Scientist: The target is Coil containing protein: MKLNDILNKDDRALFGVCSRVYGADFAAIKKEALQAAADAARSAPEVKKVNLARRAINIVLIEALKRRGVNSWRECLEK

The starting antibody Fv, numbered sequentially along each chain, is: VH: QVQLQQSGAEVKKPGSSVKVSCKASGGSFRNSVISWVRQAPGQGLEWMGGIDPYFDFDNYAQKFQGRVTITADESTSTAYMELSSLRSEDTAVYYCAQSMFGRLGLEYWGKGTLVTVSS VL: SYVLTQPPSASGTPGQRVAISCSGSNSNSKYLSLHWYQQLPGAAPKLLIYSDNKRASGVPDRFSGSNSGTSASLAISRLQSEDEADYYCAATHLIALYMVFGGGTKVTVL

Modelled complex:
Amino acid sequence: MKLNDILNKDDRALFGVCSRVYGADFAAIKKEALQAAADAARSAPEVKKVNLARRAINIVLIEALKRRGVNSWRECLEK
Amino acid sequence: QVQLQQSGAEVKKPGSSVKVSCKASGGSFRNSVISWVRQAPGQGLEWMGGIDPYFDFDNYAQKFQGRVTITADESTSTAYMELSSLRSEDTAVYYCAQSMFGRLGLEYWGKGTLVTVSS
Amino acid sequence: SYVLTQPPSASGTPGQRVAISCSGSNSNSKYLSLHWYQQLPGAAPKLLIYSDNKRASGVPDRFSGSNSGTSASLAISRLQSEDEADYYCAATHLIALYMVFGGGTKVTVL
């Protein structure tokens, strides 16, 4: 399962914001997000694996943004 | 800000099913998680399951796995909980509750729906 | 699998401090958070504390939460008669969409 095959436009925008906020430190955040997605996919029923993997990635990135003081990103993604 | 309106009380026979609705107004239904929590008379709170409409992902407590189905309709901002194979032990108040921003702290609660299971 | 244990009851007199413990069994996930709910007689539960120690909107500062990793605590300082209620801790896993409640603690104001 390739990362770009399961992410939508909003997911990729979130990656971009998190990459800009973290700069050189983003590699660690990306690794954490990918590991959480892999763990989620392993634990979920087959029909839900993609949905939970996407959810895991989003939550890791949103929580990382909160640690740098960015608390409203999810509201921007609603649109 | 968010208000949760639940469907009315129900009286059911053992072996039947019940479907309780929870309509959200205010806030963003799509960016929330809806949980269902029940409380039998004189007993504590029991999480049954929840749904994240944005990711189309639902999960359930092991005790209810196979008997409960939680769904969401984004067009009406309504979540549903259906519990099948009802027994007298399922007599309880059923709450829907909503957390915002994926934190799962249940900030908004419905008033509850009494489901009575008797013969 | 995940179990939260609370004392069944606690009591105090007006003005005292009451603390309620909540202990869990074996989770150290950074995506696990602990919350506290108050349930007044005849009412739906109300969120008091989220993310271990943050007060929900409108909750007086005499309610405080803490979490040492293996045990969490809700403290009610300057106890008042309206604090007589049931209190529940709950743990949520943000990623798994999974929640469990403690058994609840009845607080009596003497």

Colleague: Every structure and binding outcome here is a prediction, with no measured affinity behind it.

Scientist: With H: and L: marking the antibody's chains and target residues unprefixed, what comes of histidine in place of H:Ser28, tryptophan in place of H:Asp52 and valine in place of L:Ile95?

Colleague: Predicted binding is greatly reduced, and no reliable complex emerges. In the starting design, H:Asp52 forms a salt bridge with Arg55, L:Ile95 rests against Ala56 and Ile59, and H:Ser28 has no lasting contact. Losing the charge pair is a plausible cause, though the substitutions cannot be separated.

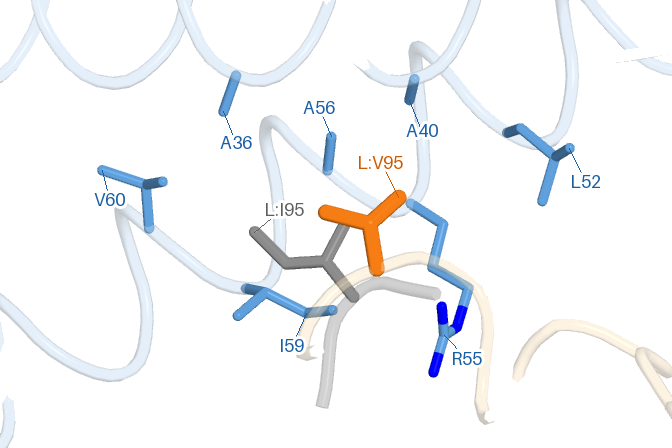
Valine in place of L:Ile95 near Ala56 and Ile59, with old side chains gray, new ones orange and target residues blue. Dashes in these pictures mark polar contacts in a single prediction; a bond that most other predictions lack is treated as absent in the text.

Scientist: What about tyrosine in place of both H:Phe55 and H:Phe57, with glycine in place of H:Met100?

Colleague: Predicted binding is essentially unchanged, so the starting sequence remains the working design. H:Tyr55 still lies against Arg54, Arg55 and Asn58, although backbone hydrogen bonds to Asn51 disappear. H:Tyr57 keeps Leu52 and trades Lys48 for Arg55. Neither residue at H:100 steadily touches the target.

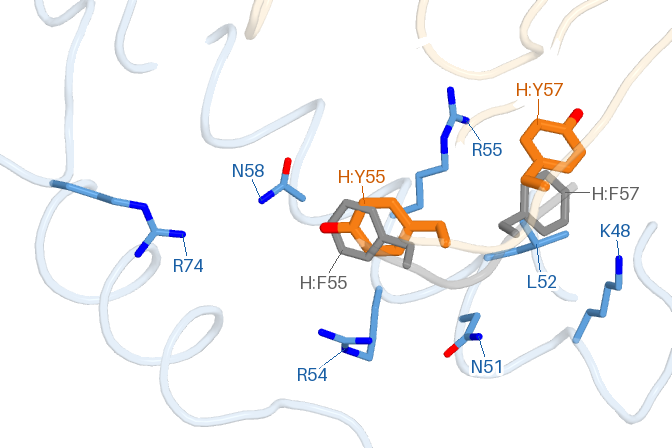
Tyrosines in place of H:Phe55 and H:Phe57, near Lys48, Leu52, Arg55 and Asn58.

Scientist: And leucine in place of H:Tyr54, with serine in place of H:Asp58?

Colleague: Predicted affinity falls, and the pair is dropped. H:Tyr54 only grazes the target, as does the leucine. Neutral serine cannot keep the salt bridge from H:Asp58 to Lys48, and H:Asp56 loses its backbone hydrogen bond to Asn51, which together may explain the decline.

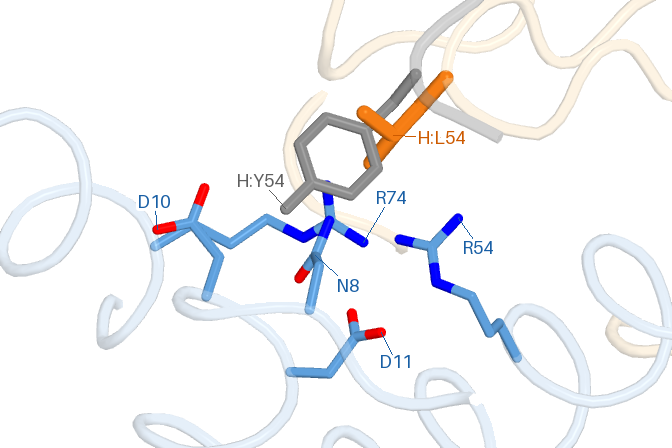
Leucine in place of H:Tyr54, near Asp10, Arg54 and Arg74.

Scientist: How does tyrosine do in place of both H:Asn31 and H:Phe57?

Colleague: Predicted binding is improved, and this becomes the working design. In CDR-H1, a hydrogen bond to Arg74 gives way to packing against it. In CDR-H2, H:Tyr57 adds Arg55 to its contacts with Lys48 and Leu52. Aromatic rings suit the long arms of arginines, perhaps outweighing a lost backbone bond between H:Phe55 and Asn51.

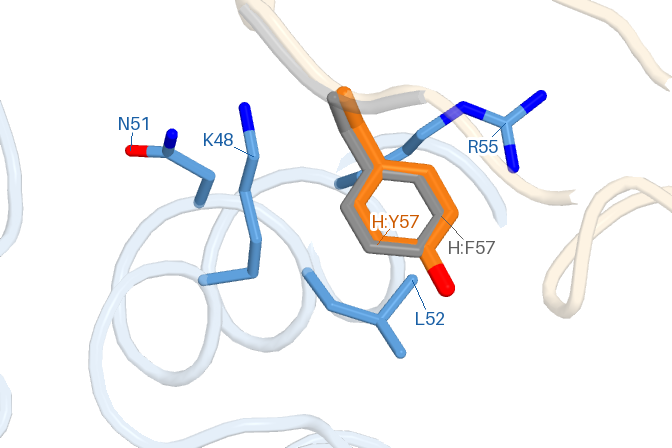
Tyrosine in place of H:Phe57, beside Lys48, Leu52 and Arg55.

Scientist: Suppose we put tryptophan in place of H:Asp58, glycine in place of L:Leu94 and glutamate in place of L:Ile95?

Colleague: That is predicted to be very harmful, leaving no trustworthy pose, so it is discarded. The two CDR-L3 residues normally cover Ala56, Ile59 and Glu63. Glycine offers no side chain, and glutamate would bring charge to a largely nonpolar patch. The salt bridge from H:Asp58 to Lys48 is also removed.

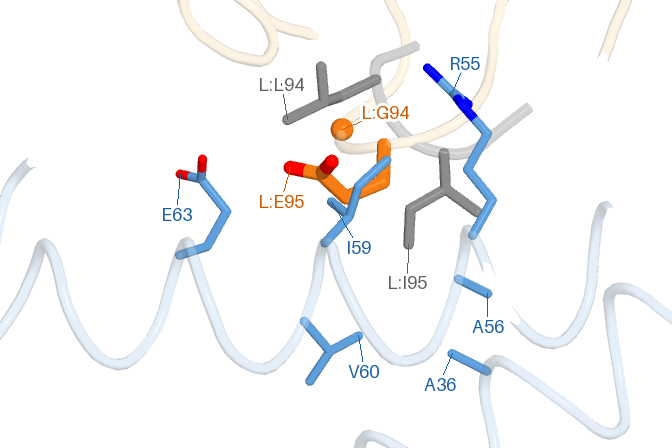
Glycine in place of L:Leu94 and glutamate in place of L:Ile95, overlaid on the earlier pose near Ala56, Ile59 and Glu63.

Scientist: What happens with leucine in place of H:Tyr31 and asparagine in place of H:Asp56?

Colleague: Predicted affinity rises, and both enter the working design. H:Leu31 leaves Arg74 for Leu77 and Glu78, while H:Asn56 preserves the backbone bond to Asn51. H:Tyr54 now reaches Leu77, and H:Phe101 gains Trp73 and Leu77. This hydrophobic cluster is a likely source of the gain.

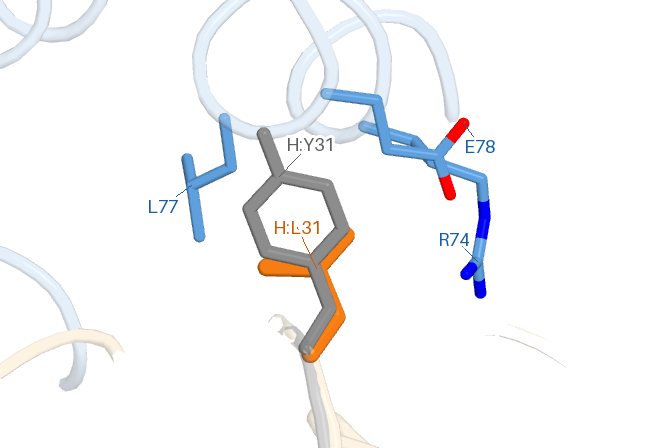
Leucine in place of H:Tyr31, near Arg74, Leu77 and Glu78.

Scientist: And lysine in place of both H:Tyr57 and H:Phe101?

Colleague: Predicted binding is sharply reduced, with no dependable pose, and neither stays. H:Phe101 in CDR-H3 sits against Ile59, Ile62, Trp73 and Leu77, a greasy surface ill suited to a charge. A lysine at H:57 would face Lys48 and Arg55 and probably be repelled.

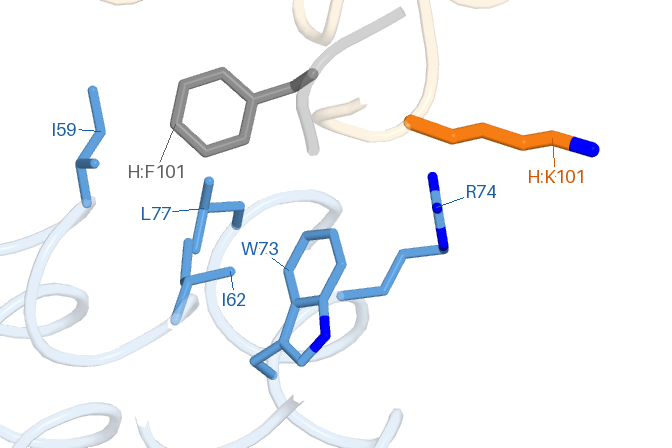
Lysine in place of H:Phe101, overlaid on the earlier pose near Ile59, Ile62, Trp73 and Leu77.

Scientist: What of tyrosine in place of H:Leu31, aspartate in place of H:Asn56 and phenylalanine in place of L:Ile95?

Colleague: The set is predicted to be harmless but no advance, so the working design stands. H:Tyr31 returns to Arg74, H:Asp56 keeps the Asn51 bond, and the cluster loses its hold on Leu77. L:Phe95 gives up Ile59 but extends to Ala36, Ala40 and Leu52. Since the other substitutions undo the sixth round's improvement, the larger ring appears to make up the difference.

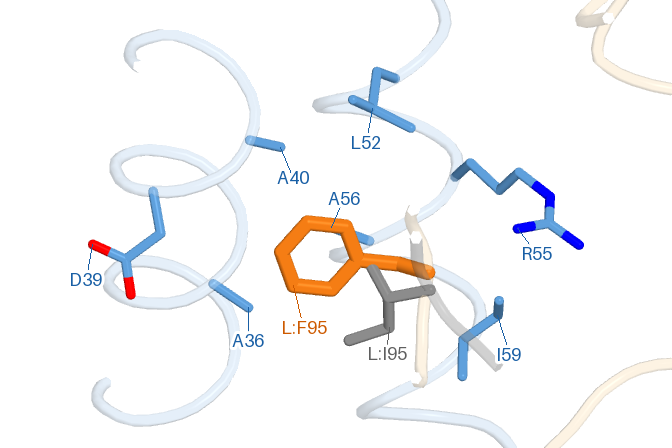
Phenylalanine in place of L:Ile95, near Ala36, Ala40, Leu52 and Ala56.

Scientist: How about aspartate in place of H:Asn56, tyrosine in place of H:Gly102 and tryptophan in place of L:Ile95?

Colleague: Predicted binding is improved, and all three join the working design. L:Trp95 retains Ala56, Ile59 and the backbone bond to Arg55 while spreading over Ala36, Asp39, Ala40 and Leu52. Small alanines presumably leave room for its broad ring. H:Tyr102 keeps glycine's backbone bond to Lys66, adds packing with Ile62, Trp73 and Leu77, and hydrogen bonds to Glu78. H:Asp56 takes over the Lys48 salt bridge from H:Asp58. Each could contribute.

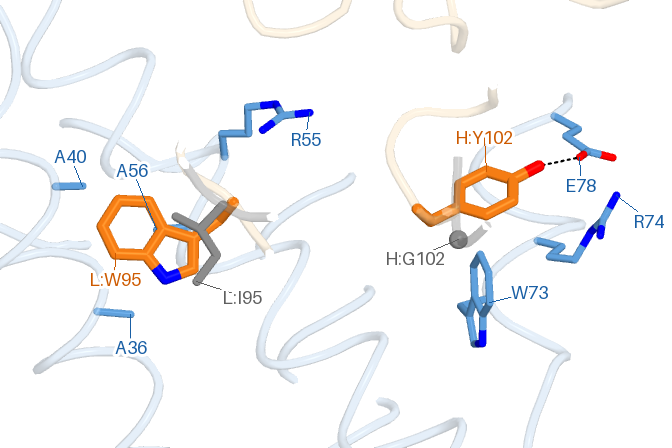
Tryptophan in place of L:Ile95 and tyrosine in place of H:Gly102, with Ala36, Ala40, Trp73 and Glu78.

Scientist: What follows from leucine in place of H:Phe55 and alanine in place of H:Tyr102?

Colleague: Predicted affinity falls steeply, no convincing complex forms, and the working design is kept. Alanine is too short to replace the tyrosine against Ile62, Trp73 and Leu77. Leucine lacks the flat face that H:Phe55 presents to Arg54, Arg55 and Asn58. Either loss may matter.

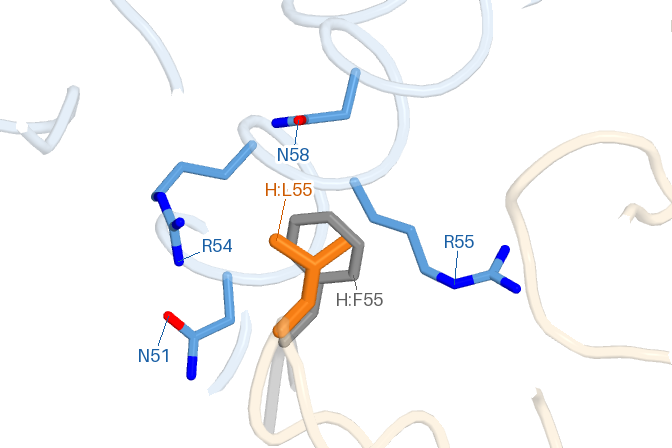
Leucine in place of H:Phe55, near Arg54, Arg55 and Asn58.

Scientist: And histidine in place of H:Phe55, with tyrosine in place of H:Phe101?

Colleague: Predicted binding is about unchanged, and they are not adopted. H:His55 stays against both arginines and hydrogen bonds to Asn58, though the backbone bond to Asn51 goes. H:Tyr101 covers Ile59, Ile62 and Leu77 as phenylalanine does. Both sites seem to accept a more polar ring of similar size.

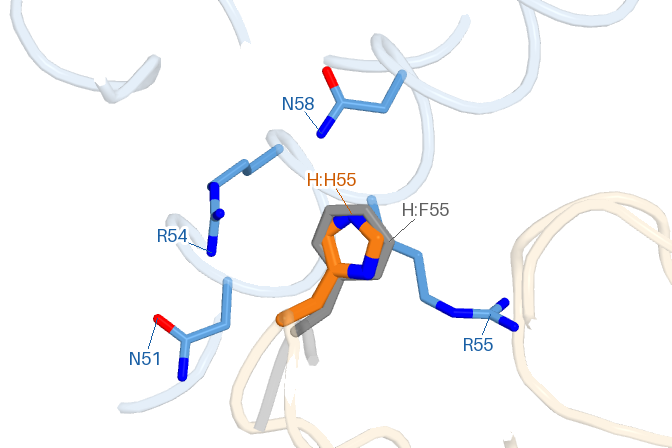
Histidine in place of H:Phe55, beside Arg54, Arg55 and Asn58.

Scientist: What about tryptophan in place of H:Phe55 and valine in place of L:Trp95?

Colleague: The pair is predicted to be very harmful and is set aside. H:Trp55 keeps the phenylalanine's contacts, but L:Val95 loses Ala36, Asp39, Ala40 and Leu52. The pose also shifts, and H:Leu31 leaves Leu77. Shrinking L:95 is the more visible loss, although the bulkier H:55 may help displace the antibody.

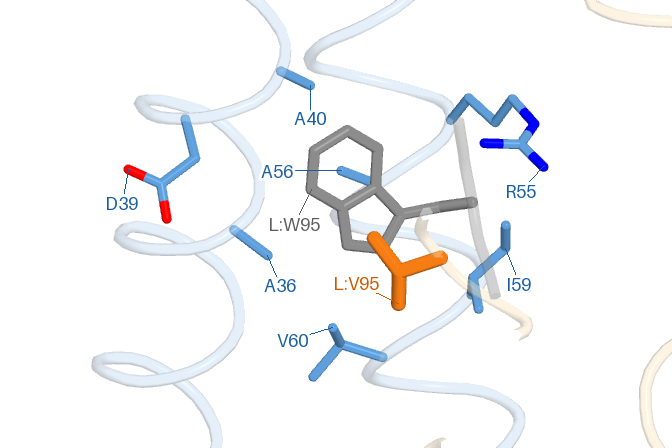
Valine in place of L:Trp95, near Ala36, Asp39, Ala40 and Ile59.

Scientist: Then threonine in place of H:Val33, isoleucine in place of H:Phe55 and isoleucine in place of L:Leu97?

Colleague: Predicted binding is greatly reduced, so none is retained. H:Thr33 only brushes Arg55, like the valine, while L:Ile97 meets it more fully. H:Ile55 trades Asn58 for packing against Asn51, H:Asp56 lets go of Lys48, and H:Phe101 loses Leu77. A branched side chain may seat CDR-H2 less well than a ring, and a new salt bridge between H:Arg30 and Asp10 does not compensate.

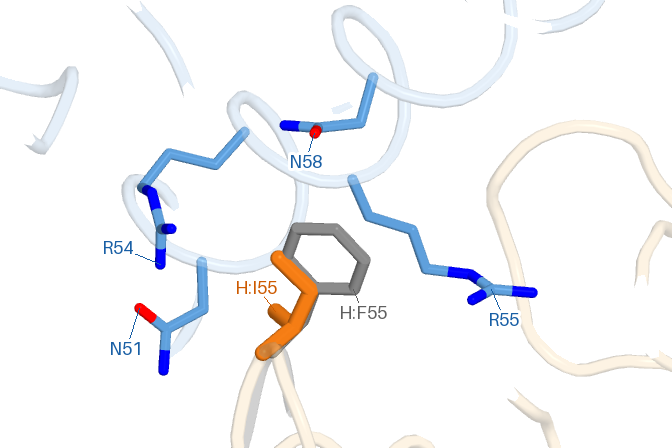
Isoleucine in place of H:Phe55, near Asn51, Arg54, Arg55 and Asn58.

Scientist: How do phenylalanine in place of L:Leu94 and methionine in place of L:Leu97 fare?

Colleague: Predicted affinity falls a long way, and both leucines stay. L:Phe94 keeps Ile59 but loses Glu63, while L:97 remains at the fringe of Arg55. Farther off, the H:Asp56 salt bridge to Lys48 and the H:Tyr102 contact with Ile62 vanish. The local changes alone hardly explain so large a drop.

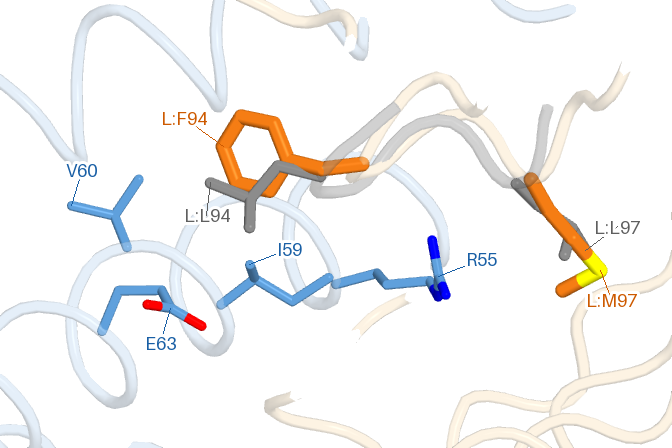
Phenylalanine in place of L:Leu94 and methionine in place of L:Leu97, near Arg55, Ile59 and Glu63.

Scientist: And proline in place of H:Tyr54, with isoleucine in place of H:Tyr57?

Colleague: They are predicted to be strongly harmful and are left out. H:Pro54 gives up Leu77 and may constrain the loop. H:Ile57 keeps Leu52 but exchanges Lys48 for Asn51. H:Phe101 also loses Leu77 and H:Tyr102 loses Ile62, suggesting that the damage spreads to the hydrophobic cluster.

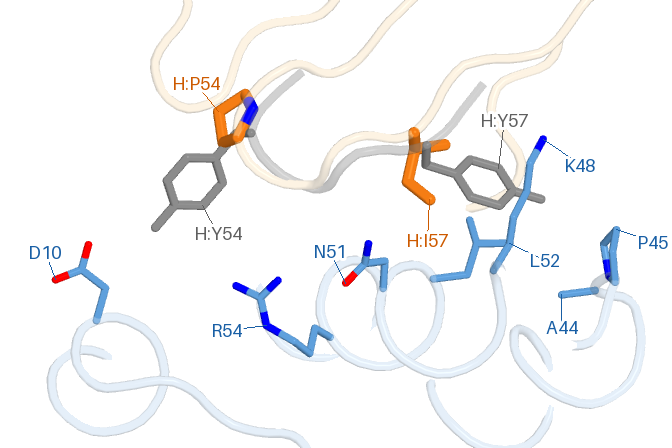
Proline in place of H:Tyr54 and isoleucine in place of H:Tyr57, near Lys48, Asn51, Leu52 and Arg54.

Scientist: Which design comes out best overall?

Colleague: The one from the ninth round, with a confidently modelled interface and predicted binding far above the start. It differs by H:Leu31, H:Tyr57, H:Tyr102 and L:Trp95: VH: QVQLQQSGAEVKKPGSSVKVSCKASGGSFRLSVISWVRQAPGQGLEWMGGIDPYFDYDNYAQKFQGRVTITADESTSTAYMELSSLRSEDTAVYYCAQSMFYRLGLEYWGKGTLVTVSS VL: SYVLTQPPSASGTPGQRVAISCSGSNSNSKYLSLHWYQQLPGAAPKLLIYSDNKRASGVPDRFSGSNSGTSASLAISRLQSEDEADYYCAATHLWALYMVFGGGTKVTVL

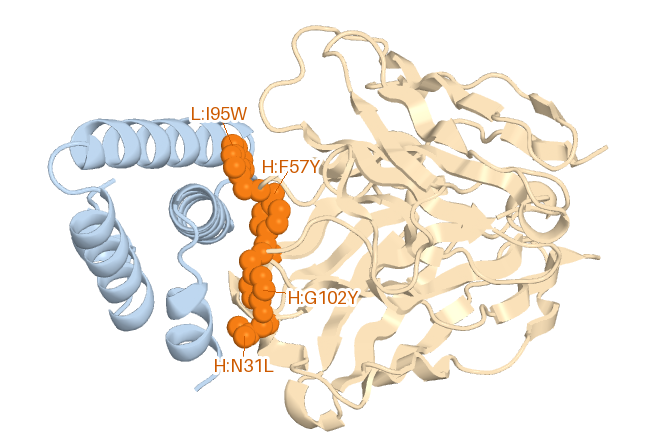
The final complex, with the target pale blue, the binder pale orange and side chains that differ from the start as orange spheres.

Scientist: So what does this target want from a binder?

Colleague: The predictions favor covering its nonpolar helical surfaces with large side chains. That means tryptophan at L:95 over Ala36, Ala40, Leu52 and Ala56, and leucine at L:94 against Ile59. Around Ile62, Trp73 and Leu77, they favor aromatics at H:101 and H:102, supported by H:Leu31 and H:Tyr54.

The basic stretch from Lys48 to Arg55 suits medium-sized rings at H:55 and H:57, aspartate at H:52 for Arg55, and an aspartate at H:56 or H:58 for Lys48. Because the substitutions come in groups, individual preferences remain inferences. Still, the predictions argue against charges on the nonpolar patches, lysine facing the basic stretch, branched aliphatic residues in place of the CDR-H2 rings, and shrinking L:95 or H:102.